A phenylalanine in a proline-flanked loop was the landmark of this site, on a DUF6916 domain-containing protein from Paenibacillus. The binder was an antibody Fv, numbered here sequentially along each chain. Its structures and binding effects were all computed, and nothing was measured experimentally.

Target: MTEVQAYKNAVNGKFQVLGVEPLLELELVNVEDRGVSGGYESFTLVFRGPQTPFIPQQTIVLRHADLEDEAMLVVPIGQDASGYKYEAVFNRLAQL

Starting Fv: VH: QVHLQQSGAELMKPGASVKISCKATGYTITNSPMEWVKQRPGHGLEWLGEINPYLDITHYNEKFKGKATFTTDTSSNTAYMQLSSLTSEDSAVYYCSRDTFLGPMDYWGQGTSVTVSS VL: DIVMTQATPSIPVTPGESVSISCRSNKSLSDDDDDTNLYWFLQRPGQSPRLLIFRVSNRYSGVPDRFSGSGSGTAFTLRISRVEAADVGIYFCLQHEGPFFTFGAGTKLELK

Modelled complex:
């Protein structure tokens, strides 16, 4: 289980979308850490992707050089001049 | 099979408005942006703009801002473009086109001819 | 504003010949990572445009290998080896910067 601090350390890093040709990468641009409440850890990863393609809401597997591969439900949340933004929300049992 | 079916040809008077439909089959329109393109006889292609139906975000070519309006109806899987205040400059074939994973505009509608009488 | 120029409006060819179609931009084309957002389309007579080449040099599904794209910066080329009658039509280049797209004016390929 990848810790939220490892994602914070990977901000501005490139994550490869596995199983996709040609190569598709997303950039982690922010980690919104809401901490632990009610025994659950909650945080959100915000990614930036290119203008093309648009990724509809779906589960994808993301690879970063320093992290284990992680399957994430990504949800499009916006678009700007550099491309699309996506979020992946984590709500999981905390380890005390 | 992805298919984009556009509405039929329109003969219009100056000053009127027209609405062109683009019905998608073989995919859900919220999964891709939709582009709109104008082609005048003997001229090239002009990009009018795009709509992302999932995000409800629209971008217009500045030249056509106020002329063209894009909407979608997700329940019928159909995109629309309305052209307002028609002039002879609006006489053209209009295409809808879907963006895809590999690049923009990989599937095109058959085109809708709009003729504005002088 | 990016302007895409296809300087040659028409090229007459004999079947079996090879041809090159040029597309130039007024400023260097770039993407934020690894690709240049430059594309080629063919519009055959009476048909809608069809995507041939994406990101400069990649053939779209079903496009014969006698079509090839190349170029960088401000200058791009579509090469068609062994032209066939089915290759007749107008070839357009396209670029995009963010969500904004610009077509070249087109180059018509005609059989002699």
């Amino acid at each position: 289980m990848t810790e939220v601090q490892a994602y914070k350390n990977a901000v501005n890093g490139k994550f490869q979308v596995l199983g996709v040709e040609p190569l598709l990468e997303l950039e982690l641009v922010n980690v919104e850490d809401r901490g632990v409440s009610g025994g659950y850890e909650s945080f959100t990863l915000v990614f930036r992707g290119p203008q093309t393609p648009f990724i509809p809401q779906q589960t994808i597997v993301l690879r970063h050089a320093d992290l284990e591969d992680e399957a994430m439900l990504v949800v499009p949340i916006g678009q700007d001049a550099s491309g699309y933004k996506y979020e992946a929300v984590f709500n999981r049992l905390a380890q005390l | 099979q992805v298919h984009l079916q556009q509405s039929g040809a329109e003969l219009m008077k100056p000053g009127a408005s027209v609405k062109i439909s683009c019905k998608a089959t073989g995919y859900t329109i919220t999964n891709s942006p939709m582009e709109w393109v104008k082609q005048r006889p003997g001229h090239g292609l002009e990009w009018l703009g795009e709509i992302n139906p999932y995000l409800d975000i629209t971008h217009y070519n500045e030249k056509f801002k106020g002329k063209a309006t894009f909407t979608t109806d997700t329940s019928s899987n159909t995109a629309y473009m309305q052209l307002s205040s028609l002039t002879s400059e609006d006489s053209a074939v209009y295409y809808c086109s879907r963006d895809t994973f590999l690049g923009p505009m990989d599937y095109w509608g058959q085109g809708t001819s709009v003729t504005v009488s002088s | 504003d990016i302007v895409m120029t296809q300087a040659t409006p028409s090229i007459p060819v004999t079947p079996g010949e090879s041809v090159s179609i040029s597309c130039r931009s007024n400023k260097s084309l770039s993407d934020d990572d690894d690709d240049t957002n430059l594309y080629w389309f063919l519009q055959r007579p009476g048909q809608s445009p069809r995507l041939l080449i994406f990101r400069v040099s990649n053939r779209y599904s079903g496009v014969p290998d006698r079509f090839s794209g190349s170029g960088s910066g401000t200058a791009f080329t579509l090469r068609i080896s062994r032209v066939e009658a089915a290759d007749v039509g107008i070839y357009f280049c396209l670029q995009h910067e963010g969500p904004f797209f610009t077509f070249g004016a087109g180059t018509k390929l005609e059989l002699k």

Binder residues are marked heavy or light, and unmarked residues belong to the target. That landmark, Phe54, lay against heavy Pro33, Asn52, Tyr54 and Leu55. Each step mutated the template, meaning the best design so far.

## Step 1

Glutamate went in place of heavy Tyr54, tyrosine in place of heavy Phe101, and asparagine in place of heavy Leu102. Heavy Tyr54 had packed against Phe54 and Pro76 and hydrogen-bonded to Gln57, heavy Phe101 had rested on Val20, Leu24 and Pro53, and heavy Leu102 had grazed Glu21 and Pro22. The takeaway was that predicted binding deteriorated sharply. No reliable pose emerged, perhaps because a charge suited the nonpolar Phe54 patch poorly.

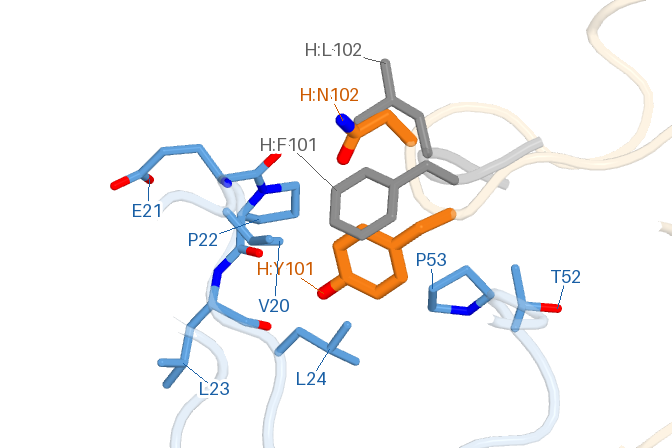
Heavy Phe101 to tyrosine and Leu102 to asparagine, overlaid on the template's pose near Pro22 and Pro53, with old side chains gray, new ones orange and target residues blue. Only one of the repeated predictions is pictured each time, with dashes for its possible hydrogen bonds; some don't hold up in repeat predictions, and the text doesn't count them.

## Step 2

Serine went in place of heavy Asn31, which lay against Pro56, and glycine in place of heavy Phe101. On the target, this meant a probable severe impairment. The Fv found no convincing placement. Glycine left nothing to cover Val20, Leu24 and Pro53, though the serine may also have contributed.

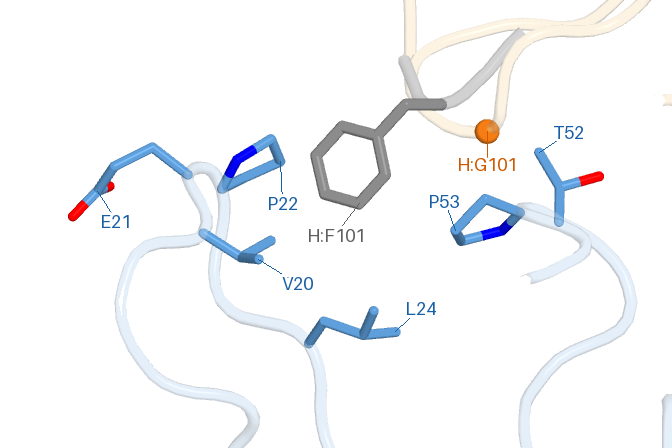
Heavy Phe101 to glycine, overlaid on the template's pose near Val20, Leu24 and Pro53.

## Step 3

Glutamine went in place of heavy Asp99, which had no stable target contact, and tyrosine again in place of heavy Phe101. The predicted effect on binding was positive, and this became the template. Heavy Gln99 packed against Thr52, while heavy Tyr101 kept Pro53. A longer, neutral side chain may have met the loop more comfortably than aspartate. The result also shifted suspicion in step 1 away from the tyrosine.

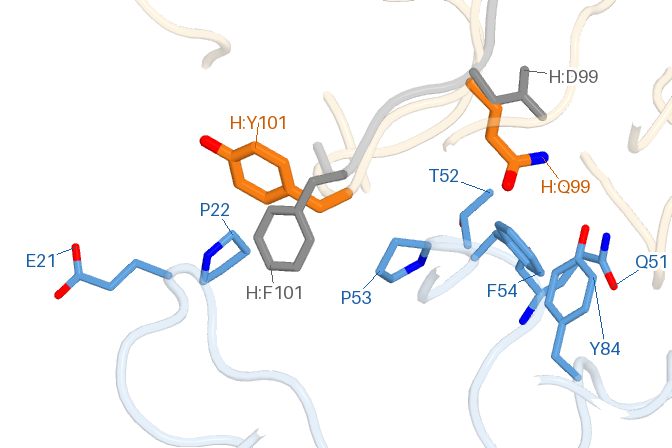
Heavy Asp99 to glutamine and Phe101 to tyrosine, beside Thr52 and Pro53.

## Step 4

Aspartate went in place of heavy Asn31, beside Pro56, and isoleucine in place of light Pro99, which lay against Gln51. Following these mutations, the modelled complex was much less stable. Its pose was uncertain, so contacts could not say whether the added charge or the lost proline mattered more.

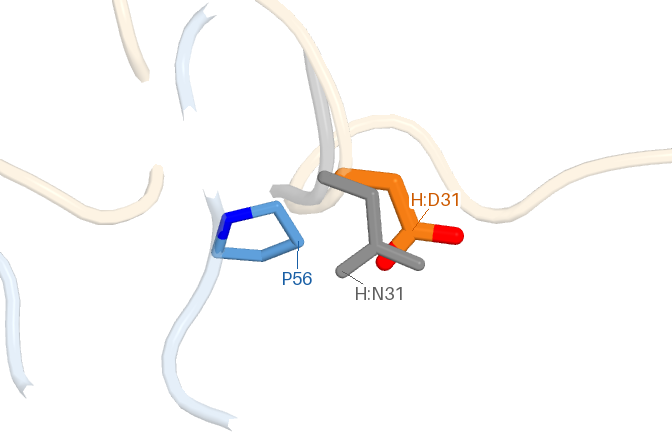
Heavy Asn31 to aspartate, overlaid on the template's pose near Pro56.

## Step 5

Glycine went in place of heavy Asn31, and serine in place of heavy Glu50, which brushed Gln51, Gln79 and Tyr84. With both present, the binder's hold was expected to loosen greatly. No dependable pose was found. Shortening both side chains may have removed support around the target's loop.

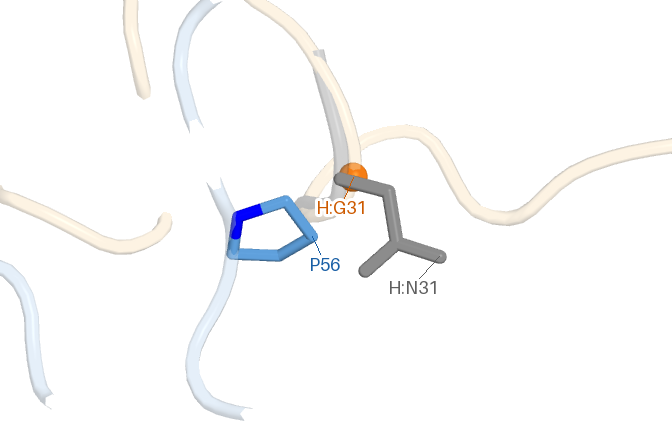
Heavy Asn31 to glycine, overlaid on the template's pose near Pro56.

## Step 6

Valine went in place of heavy Ile57, tyrosine in place of light His96, and serine in place of light Gly98. Heavy Ile57 had skimmed Gln79, light His96 had packed against Gln51 and hydrogen-bonded to Thr52, and light Gly98 had grazed Gln51 and Ala81. The upshot was far poorer predicted binding. The valine still skimmed Gln79, and both new light residues packed against Gln51. Light Tyr96 touched Thr52 without the hydrogen bond, a loss that packing apparently could not offset.

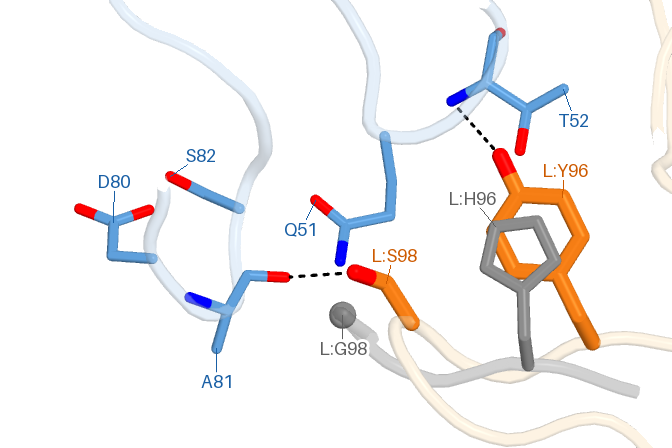
Light His96 to tyrosine and Gly98 to serine, near Gln51, Thr52 and Ala81.

## Step 7

Tryptophan went in place of heavy Asn31, phenylalanine in place of heavy Leu55, and methionine in place of heavy Tyr101, which rested on Pro53. Heavy Leu55 had nestled among Phe54, Pro76, Ile77, Gly78 and Tyr84. A major impairment on the target was the probable result. There was no trustworthy pose, and the larger rings may have crowded a close fit.

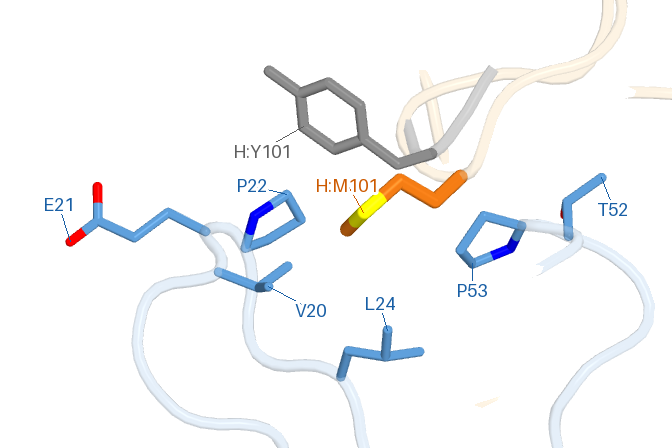
Heavy Tyr101 to methionine, overlaid on the template's pose near Pro22 and Pro53.

## Step 8

Valine went in place of heavy Asn52, leucine in place of heavy Thr100, and phenylalanine in place of heavy Tyr101. The first had packed against Phe54, the second had brushed Thr52 and Pro53, and the third had lain on Pro53. The computed effect on binding was strongly negative. No pose was well supported. Since the starting Fv had accommodated the phenylalanine, the branched newcomers beside the target's loop were likelier causes.

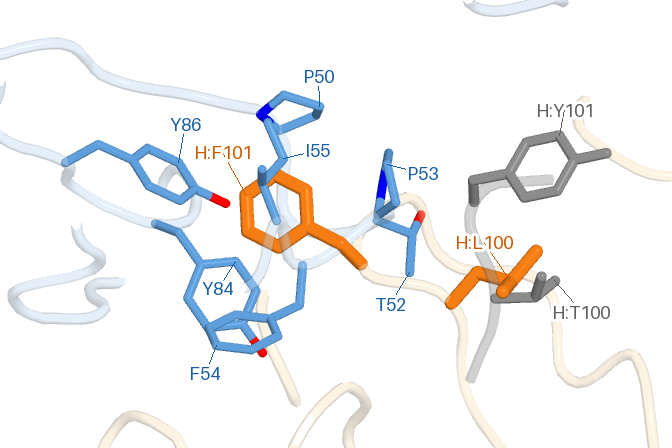
Heavy Thr100 to leucine and Tyr101 to phenylalanine, overlaid on the template's pose near Thr52, Pro53 and Phe54.

## Step 9

Tyrosines went in place of heavy Asn31 and Asn52, the neighbours of Pro56 and Phe54, and arginine in place of light Asp33, which formed a salt bridge with Lys14 but sat near the like-charged Glu25. The predicted complex was then less stable. The Fv bound differently, with heavy Tyr31 on Leu18, Gly19 and Val61, heavy Tyr52 grazing Thr59, Ile60 and Val61, and light Arg33 brushing Val75 and Pro76. Added bulk and a reversed charge may both have disfavored the original pose.

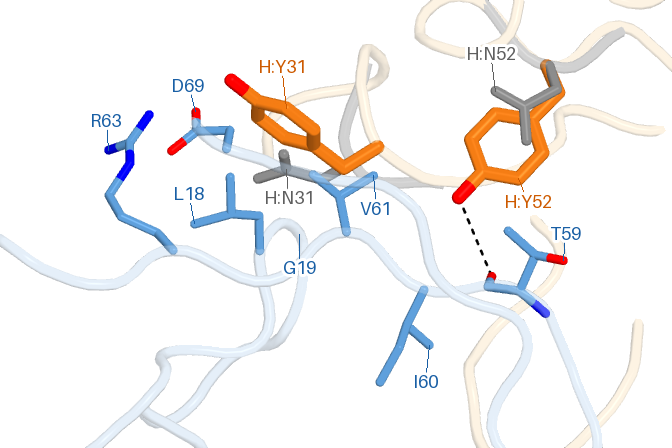
Heavy Asn31 and Asn52 to tyrosine, with the old binder overlaid on the new pose near Leu18, Gly19 and Val61.

## Step 10

Isoleucine went in place of heavy Leu102, arginine in place of light His96, and isoleucine in place of light Pro99. Heavy Leu102 had packed against Pro22 and both light residues against Gln51, with the histidine also bonding to Thr52. Given these mutations, the modelled hold tightened, making this the template. Light Arg96 kept the histidine's contacts and added a hydrogen bond to the Gln51 backbone, plausibly through its longer reach. Light Ile99 settled on Asp80 and Ala81. Heavy Ile102 only grazed Glu21, Pro22 and Thr52, while light Arg55 now packed against Pro22.

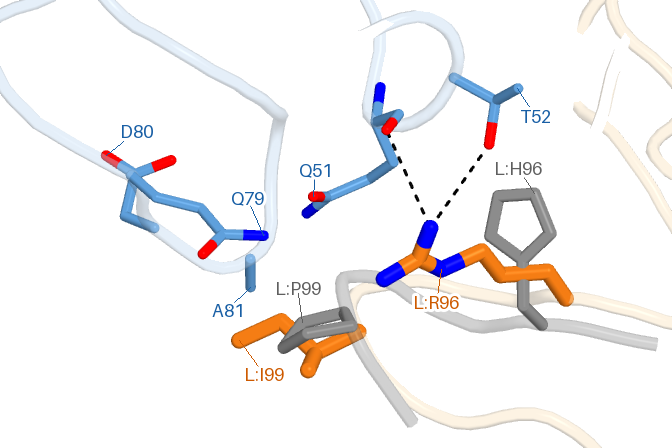
Light His96 to arginine and Pro99 to isoleucine, beside Gln51, Thr52, Asp80 and Ala81.

## Step 11

Glutamate went in place of heavy Asn31, still beside Pro56, and phenylalanine in place of heavy Tyr101, which now spanned Val20, Glu21, Pro22 and Pro53 and hydrogen-bonded to the Glu21 backbone. In short, predicted binding deteriorated badly. The pose changed: heavy Glu31 met Thr52 and bonded backbone to backbone with Phe54, while heavy Phe101 occupied the patch around Pro76 and Tyr84. The new charge or the missing hydroxyl could have prompted the move.

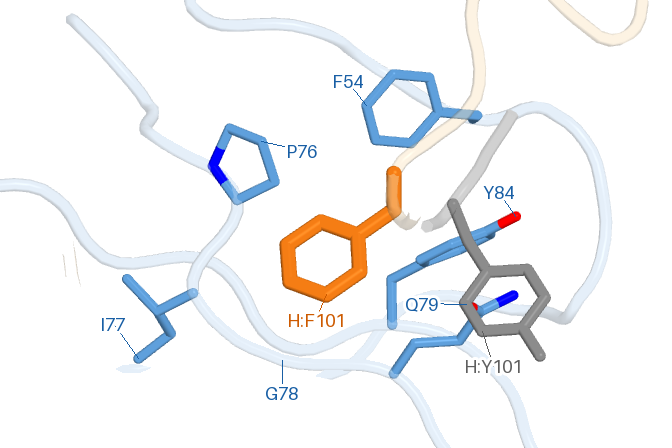
Heavy Tyr101 to phenylalanine, with the old binder overlaid on the new pose near Phe54, Pro76 and Tyr84.

## Step 12

Alanine went in place of heavy Ser32, which brushed Phe54, glutamate in place of light Asn37, and valine in place of light Tyr60. Neither light residue had made lasting target contact. On the target, the set was a probable improvement, and it became the template. Light Glu37 hydrogen-bonded to Thr52, while the alanine still brushed Phe54 and the valine stayed clear. Heavy Gln99 gained packing against Pro53 and a bond to the Phe54 backbone, and light Arg55 left Pro22 to bond with the Thr52 backbone. This richer polar network probably explained the gain.

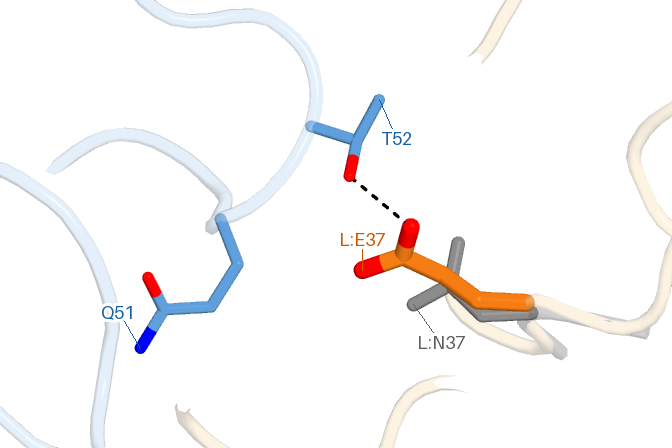
Light Asn37 to glutamate, beside Gln51 and Thr52.

## Step 13

Arginine went in place of heavy Tyr54, methionine in place of heavy Leu55, and threonine in place of light Arg55. The heavy pair had covered Phe54 and Pro76, and light Arg55 had held the Thr52 backbone. The predicted effect on binding was heavily negative. Methionine retained the leucine's contacts, but heavy Arg54 lost Pro76 and the Gln57 bond. Light Thr55 fell out of contact, and light Arg96 lost its Gln51 backbone bond. The thinner hydrogen bonding was the likely cost.

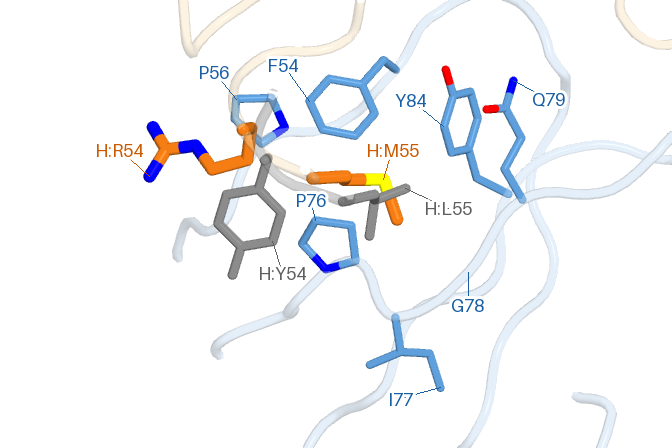
Heavy Tyr54 to arginine and Leu55 to methionine, near Phe54, Pro76 and Tyr84.

## Step 14

Glutamine went in place of heavy Glu50, by now hydrogen-bonded to Gln79, lysine in place of heavy Tyr54, and tyrosine in place of light Gly98, which skimmed Gln51 and Ala81. Following this, the computed complex was far less stable. Heavy Gln50 only brushed Gln79 and Tyr84, and heavy Lys54 covered Phe54 and Pro76 without bonding to Gln57. Light Tyr98 packed against Ala81, possibly displacing light Ile99, which lost Asp80 and Ala81. The bond from light Glu37 to Thr52 also vanished.

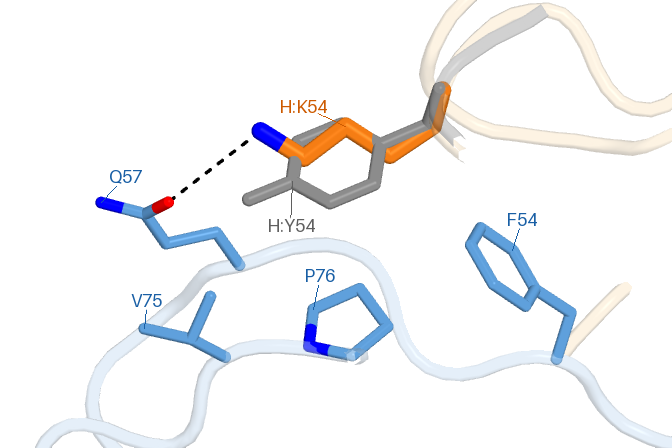
Heavy Tyr54 to lysine, near Phe54, Gln57 and Pro76.

## Step 15

Aspartate went in place of heavy Asn31, beside Pro56, glutamine in place of light Glu37, and glycine in place of light Arg96. Both light residues had bonded to Thr52, and the arginine also to the Gln51 backbone. With these present, the predicted hold loosened drastically. Neither new light residue engaged the target, and in an altered pose heavy Asp31 met Thr52 and the Phe54 backbone. The light chain had presumably lost its anchor.

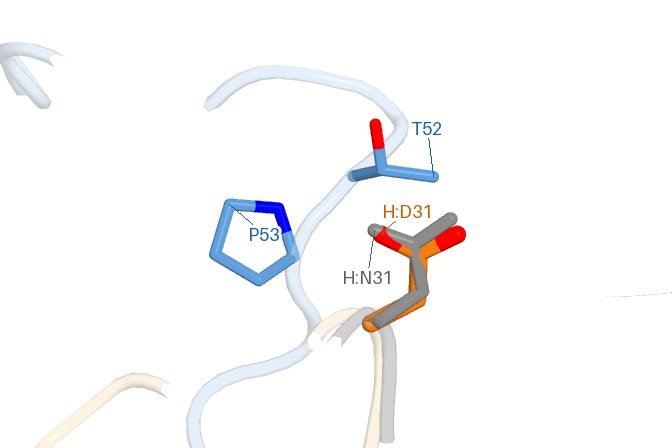
Heavy Asn31 to aspartate, with the old binder overlaid on the new pose near Thr52 and Pro53.

## Step 16

Glycine went in place of heavy Thr100, which grazed Pro53, and isoleucine in place of heavy Tyr101, which packed against Pro53 and now hydrogen-bonded to Gln58. The takeaway was weaker predicted binding. Both Pro53 contacts survived and heavy Gln99 gained Thr52, but isoleucine could not bond to Gln58. That loss, or glycine's flexibility, may have been responsible.

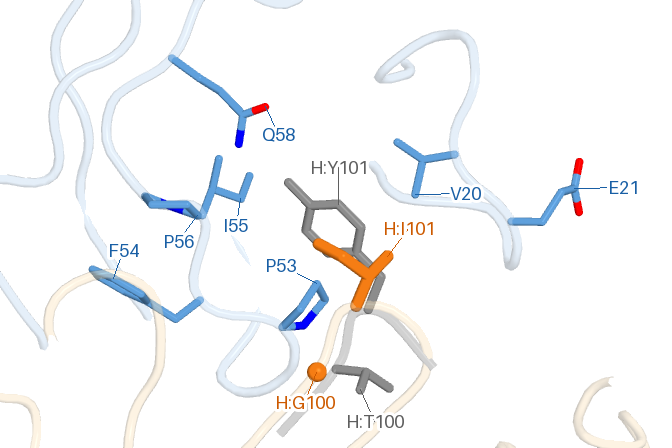
Heavy Thr100 to glycine and Tyr101 to isoleucine, near Pro53 and Gln58.

## What the target wanted

The best design came from step 12 and carried the mutations of steps 3, 10 and 12. Its interface was confidently modelled, and its predicted binding far surpassed the start's.

Final Fv: VH: QVHLQQSGAELMKPGASVKISCKATGYTITNAPMEWVKQRPGHGLEWLGEINPYLDITHYNEKFKGKATFTTDTSSNTAYMQLSSLTSEDSAVYYCSRQTYIGPMDYWGQGTSVTVSS VL: DIVMTQATPSIPVTPGESVSISCRSNKSLSDDDDDTELYWFLQRPGQSPRLLIFRVSNRVSGVPDRFSGSGSGTAFTLRISRVEAADVGIYFCLQREGIFFTFGAGTKLELK

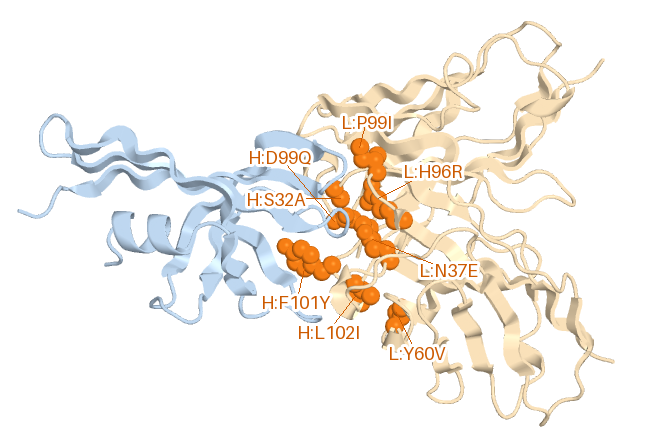
The final complex, with the target pale blue, the binder pale orange and side chains differing from the start as orange spheres.

No mutation was tested alone, so individual preferences remained inferences. The predictions favored close packing around Phe54 and Pro76 by heavy Pro33, Asn52, Tyr54 and Leu55, with that tyrosine also bonding to Gln57. They favored long polar side chains along the loop from Gln51 to Phe54, namely heavy Gln99 and light Glu37, Arg55 and Arg96, several of which reached its backbone. Heavy Tyr101 offered a ring for Pro53 and a hydroxyl for hydrogen bonding, heavy Glu50 and His59 held Gln79, and the nonpolar light Ile99 covered Asp80 and Ala81.

The predictions argued against charge at heavy position 54, added bulk at heavy position 52 or light position 98, and shortening light Arg55 or Arg96. They also favored keeping heavy Asn31 against Pro56, since every design that replaced it lost or changed its pose.